# Nanobody variants against the bacterial UPF0235 protein COW06_00880

Target, UPF0235 protein COW06_00880: MFPSLLNPTGKTHLRIKVTTKQPKTEYINTLDDGTIKIRLKAVPEKGKANEELIRFLAKELGVKKDTIEVISGATDTVKLVRIG

Starting nanobody, numbered sequentially along its chain: EVQLVESGGGVVQPGGSLRLSCAASGFTSRPVEMAWYRQAAGIERELIASILIFGITDYVDSVKGRFTISRDNSENTMYLQMNSLRAEDTGLYYCARFDRLNDEDAYWGQGTLVTVSS

Modelled complex:
Amino acid sequence: MFPSLLNPTGKTHLRIKVTTKQPKTEYINTLDDGTIKIRLKAVPEKGKANEELIRFLAKELGVKKDTIEVISGATDTVKLVRIG
Amino acid sequence: EVQLVESGGGVVQPGGSLRLSCAASGFTSRPVEMAWYRQAAGIERELIASILIFGITDYVDSVKGRFTISRDNSENTMYLQMNSLRAEDTGLYYCARFDRLNDEDAYWGQGTLVTVSS
Repeated sequence: MFPSLLNPTGKTHLRIKVTTKQPKTEYINTLDDGTIKIRLKAVPEKGKANEELIRFLAKELGVKKDTIEVISGATDTVKLVRIG
Repeated sequence: EVQLVESGGGVVQPGGSLRLSCAASGFTSRPVEMAWYRQAAGIERELIASILIFGITDYVDSVKGRFTISRDNSENTMYLQMNSLRAEDTGLYYCARFDRLNDEDAYWGQGTLVTVSS
């Protein structure tokens, strides 16, 4: 077993800036400060953006959705997400 | 069949630079995480740098500011740029590939030797 530097305790934190109402859900780029930019098709209401973000991340990272939590910024465009 | 092949190791003086490459072949999907490990004589293999899908990187304190992990646009080749090399950086350098976040199963290369000596 070889632990990752990114999650020494089994938890990974990502800072993500989302843009909603886009034609396609996709990763765009990562800024110099480590902020990950993702566009989402979902409208920005009633947790729909967060649900779509969680589904996207689960697919891209190969993890189950229930290991992903938006721990800060649930109603903001900049979100802190914990995985694990 | 899948394969990871490291290259770029060699002998260099303290303060020098080397660039390691890890070429991947036979994989059909994008890695979630790739990493460089090193093993000095008589010591367990240690993780020194990681790069996650989306380009997030991290480093052990002893190499921060000196080493930079990166990938090419095709994501078939990962690099480790090593600057300001020190004698304690001597060792066998391995690349590792993980297909899932927090995956305990990795694909390994066979290693490339880096020797830092006057």

Every structure and outcome here was computed, and no binding was measured.

## D58Y and R100G

Replacing binder D58 with tyrosine and R100 with glycine had a negative predicted effect. In the starting design, D58 in CDR2 had rested on target L5 and L6, and R100 in CDR3 on target G62. The variant could not be placed reliably, so its contacts offered no explanation. The starting design remained the baseline.

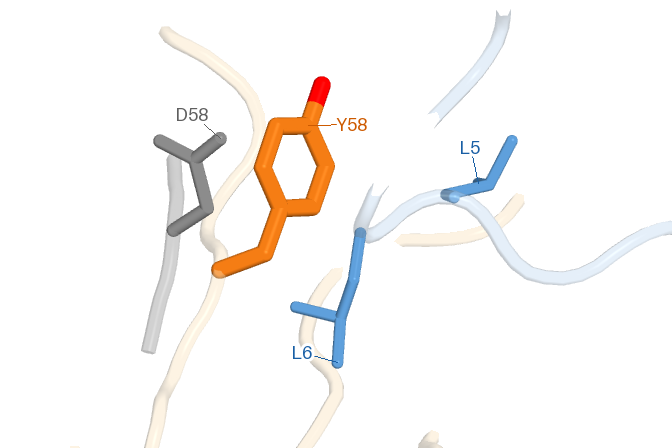
D58Y beside target L5 and L6, with the old side chain in gray, the new one in orange and target residues in blue. Here and below, any dashes link polar atoms that lie close in one sampled model; the text follows the consensus of the predictions, so the two can differ.

## I53K and D103S

With I53K and D103S, the predicted effect was positive, and this variant became the baseline. Binder I53 in CDR2 had only grazed target E60 and L61. K53 lay against E60, formed a salt bridge with it and hydrogen-bonded to its backbone. In CDR3, D103 had lacked a steady partner, and S103 just reached target F2. A positive charge beside the helix's glutamate plausibly helped, although neither replacement was tried alone.

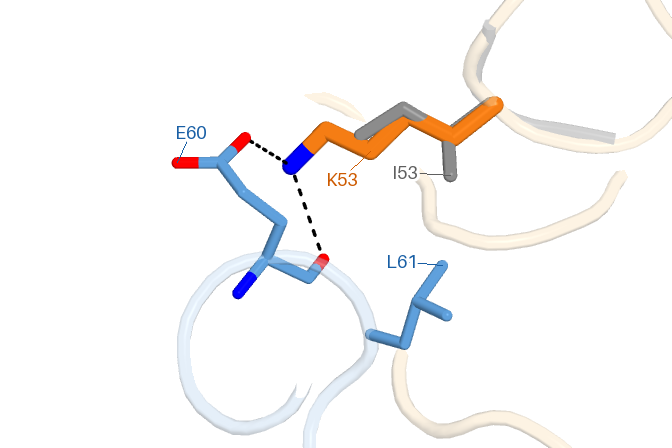
I53K beside target E60 and L61.

## V32A and Y59F

V32A and Y59F together had a negative predicted effect and were dropped. Binder position 32 in CDR1 touched target L61 as either valine or alanine, and position 59 in CDR2 brushed target L5 with either ring. Alanine may have covered the leucine less fully, but the unchanged contacts did not explain the result.

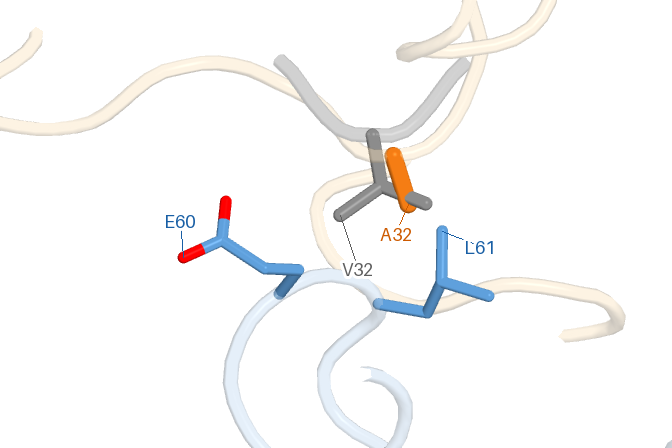
V32A near target E60 and L61.

## L52N and L101S

For L52N with L101S, the predicted effect was strongly negative. Binder L52 in CDR2 had contacted target L6. L101 in CDR3 had nestled among target T12, L61 and I83, with a backbone hydrogen bond to L61. No dependable arrangement emerged for the variant, possibly because polar side chains suited these largely hydrophobic surfaces poorly.

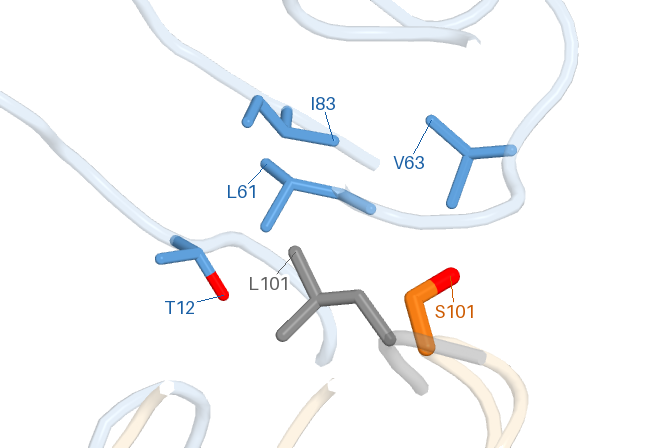
L101S, overlaid on the baseline pose, with target T12, L61, V63 and I83.

## F98I and R100E

The CDR3 replacements F98I and R100E had a large negative predicted effect. Binder F98 had made glancing contact with target F2, and R100 had leaned on target G62, but the variant's position on the target was uncertain. Either losing the ring or reversing the charge near the end of the target helix could have been responsible.

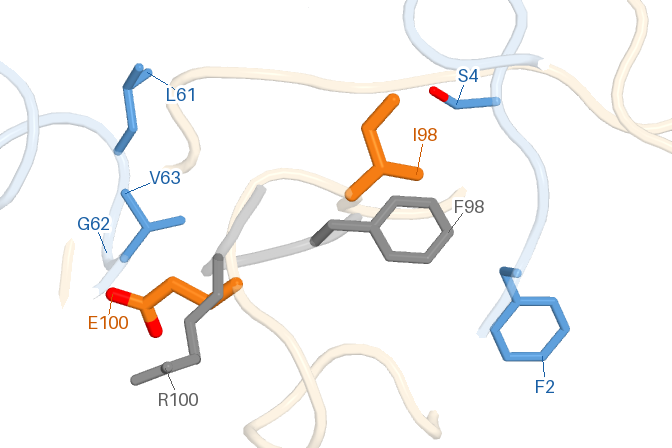
F98I and R100E, overlaid on the baseline pose, with target F2, S4, L61, G62 and V63.

## S103V

S103V alone gave a negative predicted effect. Valine at this CDR3 position engaged target F2 more fully than serine had. However, binder R100 lost its contact with target G62, binder E104 with target M1, and framework W108 with target F2. The branched side chain seemed to gain local packing at its neighbors' expense, and S103 stayed.

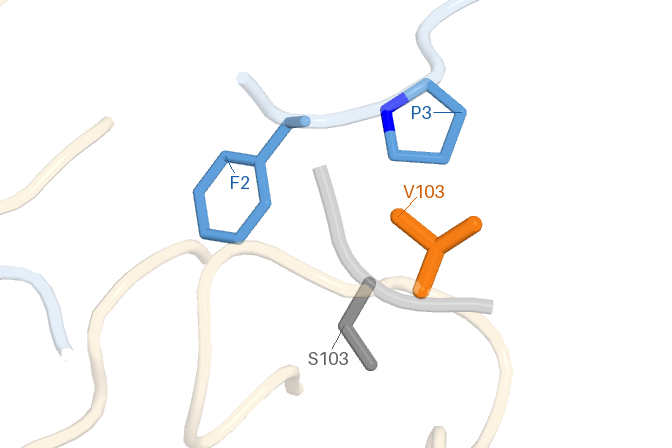
S103V beside target F2 and P3.

## I56V and F98Y

When I56V was combined with F98Y, the predicted effect was positive, and both entered the baseline. Binder I56 in CDR2 had touched target L6 and I36, whereas the shorter valine kept only I36. In CDR3, Y98 had no stable contact in place of F98's faint one with target F2.

Framework L47 switched from target S4 to L6, binder L52 left target L6, and binder E104 left target M1. The target's N-terminal loop may have settled differently, but these contacts gave no clear reason for the gain.

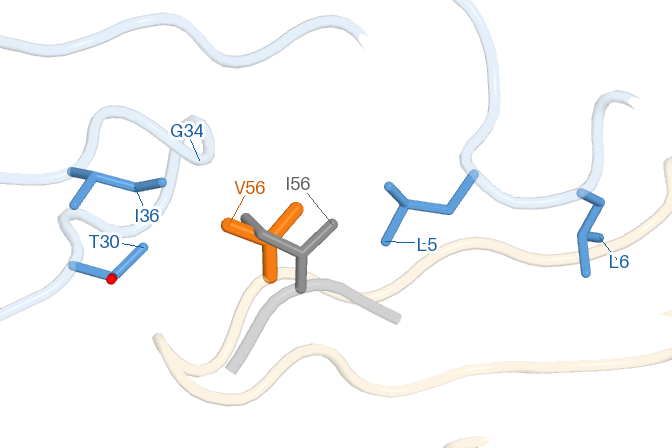
I56V with target L5, L6, T30, G34 and I36.

## V32S and L52Y

Pairing V32S with L52Y produced a strongly negative predicted effect. In the baseline, binder V32 lay against target L61 and binder L52 against target L5. The variant yielded no trustworthy complex. Serine offered less nonpolar surface and tyrosine may have crowded the target loop, though the two could not be judged separately.

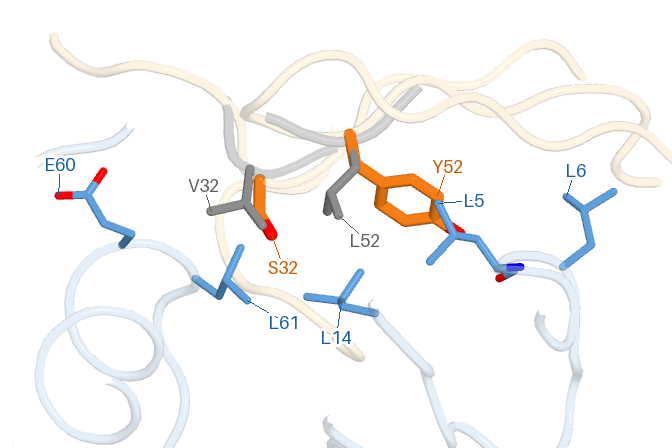
L52Y and V32S, overlaid on the baseline pose, with target L5, L6, L14, E60 and L61.

## D58Y and R100S

The variant carrying D58Y and R100S showed a negative predicted effect. By this stage, binder D58 hydrogen-bonded to target S4 and lay along S4, L5 and L6, while tyrosine retained only L6. Binder S100 still met target G62, but binder N102 lost its hydrogen bond to target T12. A small hydrogen-bond acceptor probably suited the loop better than a bulky ring, although both D58Y variants also removed R100.

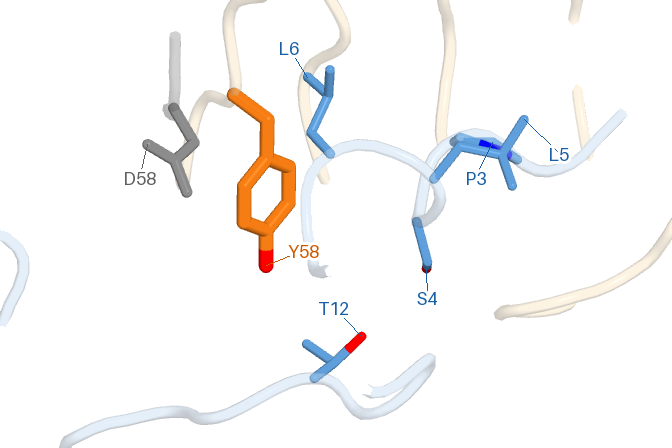
D58Y with target P3, S4, L5, L6 and T12.

## S50V and V56F

S50V and V56F, both in CDR2, had a sharply negative predicted effect. Binder S50 had skimmed target L5 and L6, and V56 had sat against target I36. The variant's placement was too uncertain to assign contacts. Both replacements added bulk, suggesting limited room at one or both sites.

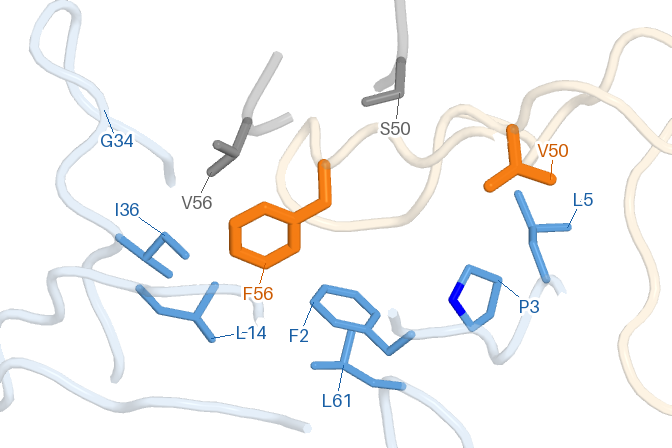
V56F and S50V with target residues including L5, L14, G34 and I36.

## F54H

The single replacement F54H had a large negative predicted effect. Binder F54 in CDR2 had fitted between the target's strands and helix, touching Y27, I36, L57, E60 and L61, with backbone hydrogen bonding to target Y27 and T30. Histidine left no convincing pose. Its smaller, more polar ring was probably a poor match for this mostly hydrophobic pocket.

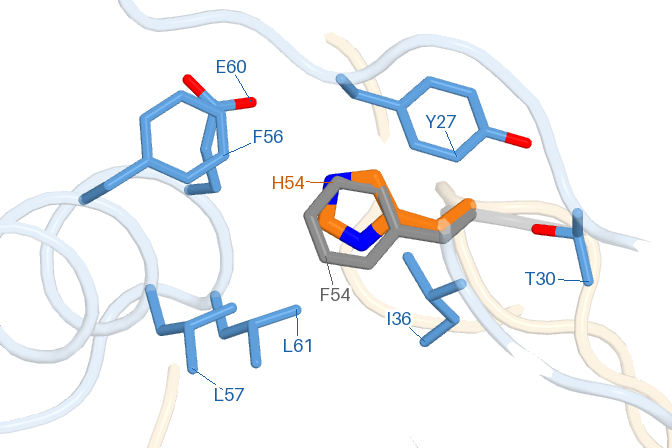
F54H, overlaid on the baseline pose, with target Y27, T30, I36, F56, L57, E60 and L61.

## S50H and N102T

For S50H with N102T, the predicted effect was again strongly negative. Binder H50 pressed on target L6, which serine had scarcely reached. In CDR3, N102 had hydrogen-bonded to target T12 and the backbones of G10 and I83, whereas T102 held no lasting contact.

The pose also shifted. Binder F54 lost its hydrogen bond to target Y27 and its packing against L57, and binder L101 traded target T12 for G62. Added bulk at 50, loss of the amide at 102, or both may have displaced the binder.

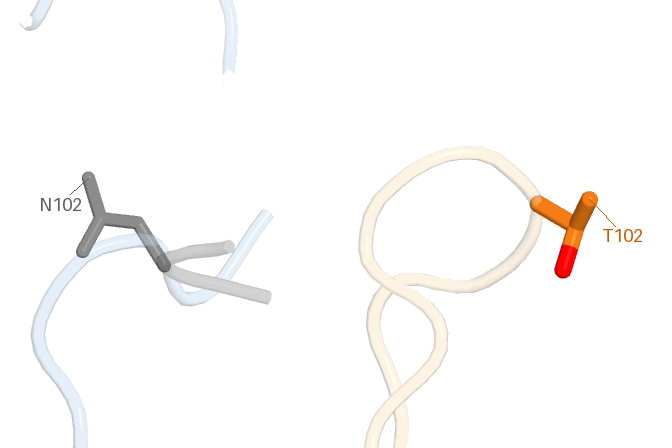
N102T, with the old binder overlaid on the new pose and no target residue close enough to draw.

## E33L

E33L on its own had a positive predicted effect and was carried forward. Binder E33 in CDR1 had hardly touched target L5, while leucine packed against target L6. In CDR3, Y98 gained contact with target P8, and N102 and S103 formed backbone-to-backbone hydrogen bonds with it, although N102 lost its bond to target T12. Exchanging a charge for a nonpolar side chain appeared to help the target loop lie along the binder.

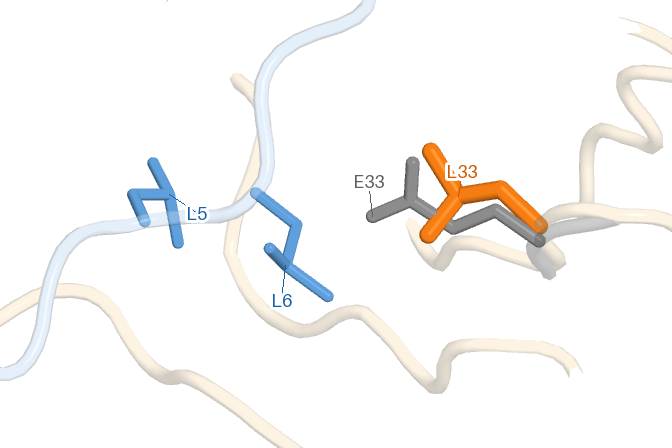
E33L beside target L5 and L6.

## L33D

Changing the same position with L33D gave a strongly negative predicted effect. Where binder L33 had met target L6, aspartate placed a short, charged side chain, and no reliable complex was obtained. Both acidic residues had now ranked below leucine, supporting a preference for nonpolar contact here. The baseline kept L33.

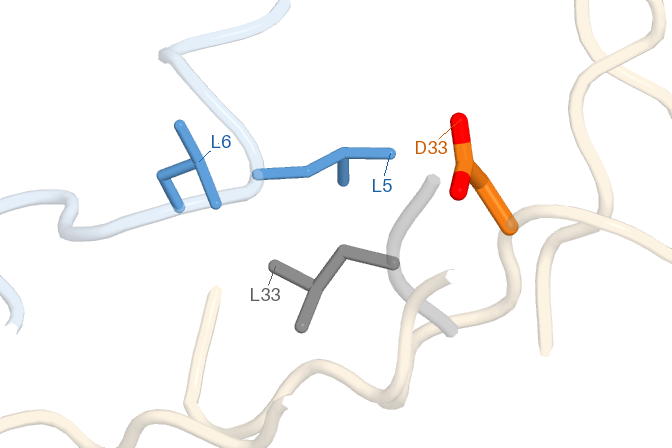
L33D beside target L5 and L6.

## L52N and F54M

Together, L52N and F54M had a large negative predicted effect. Binder L52 had bridged target L6 and L14, and F54 had filled the pocket between the target's strands and helix. The variant could not be positioned with confidence. Asparagine's polarity and methionine's lack of a flat ring were both plausible causes, consistent with the earlier losses at these positions.

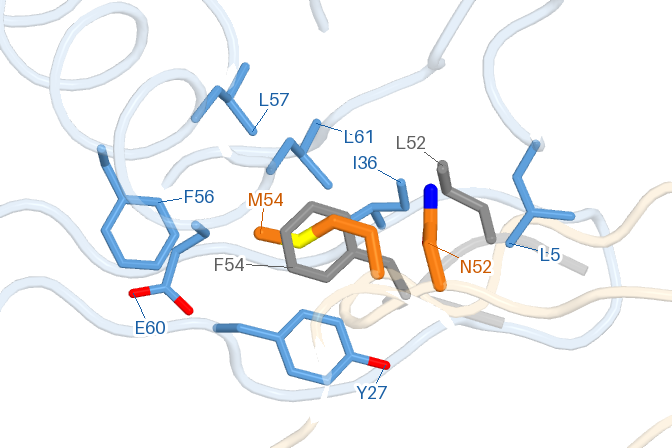
F54M and L52N with target L5, Y27, I36, F56, L57, E60 and L61.

## L52F and R100M

With L52F and R100M, the predicted effect was negative. Binder F52 reached target L5, L14, I36 and L61, where leucine had met L6 and L14. Binder M100 kept arginine's contact with target G62. However, binder F54 lost target L57, and binder D58 no longer lay against target L5. The larger ring may have disturbed its neighbors, though losing the charge at 100 could also have mattered.

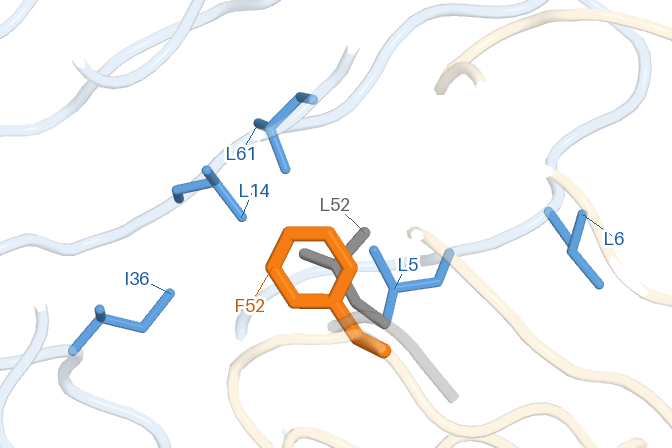
L52F with target L5, L6, L14, I36 and L61.

## E33L, I53K, I56V, F98Y and D103S combined

The best design overall carried these five replacements. Their combined predicted effect relative to the start was strongly positive, and the interface was modelled with moderate confidence.

Final nanobody: EVQLVESGGGVVQPGGSLRLSCAASGFTSRPVLMAWYRQAAGIERELIASILKFGVTDYVDSVKGRFTISRDNSENTMYLQMNSLRAEDTGLYYCARYDRLNSEDAYWGQGTLVTVSS

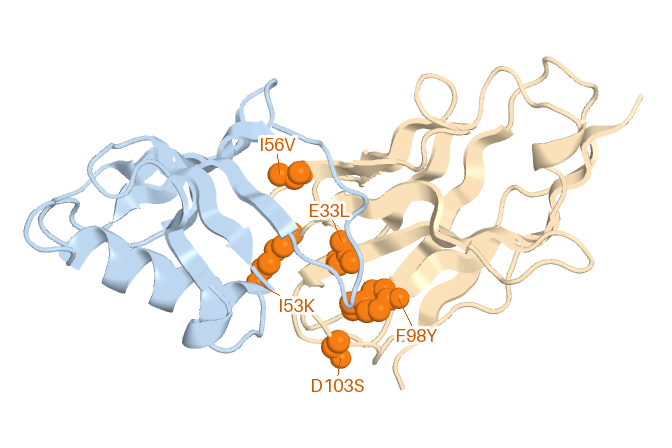
The whole final complex, with the target in pale blue, the binder in pale orange and side chains that differ from the start as orange spheres.

## What the predictions favored for this target

At the target's helix and strands, the predictions favored hydrophobic binder side chains: phenylalanine at 54, leucine at 101 against target L61 and I83, and valines at 32 and 56. Lysine at binder position 53 complemented target E60. Along the target's N-terminal loop, the preferred binder had leucines at 33 and 52 for packing, and D58, N102 and S103 for hydrogen bonds to the target backbone.

Single replacements gave the clearest evidence of what to avoid in the binder: an acid at 33, histidine at 54 and valine at 103. Paired replacements argued more tentatively against polar residues at 32, 52 or 101, extra bulk at 50, aromatic rings at 52, 56 or 58, and replacing R100 or N102. Extra packing at one position was not favored when it came with lost contacts at established anchors such as F54.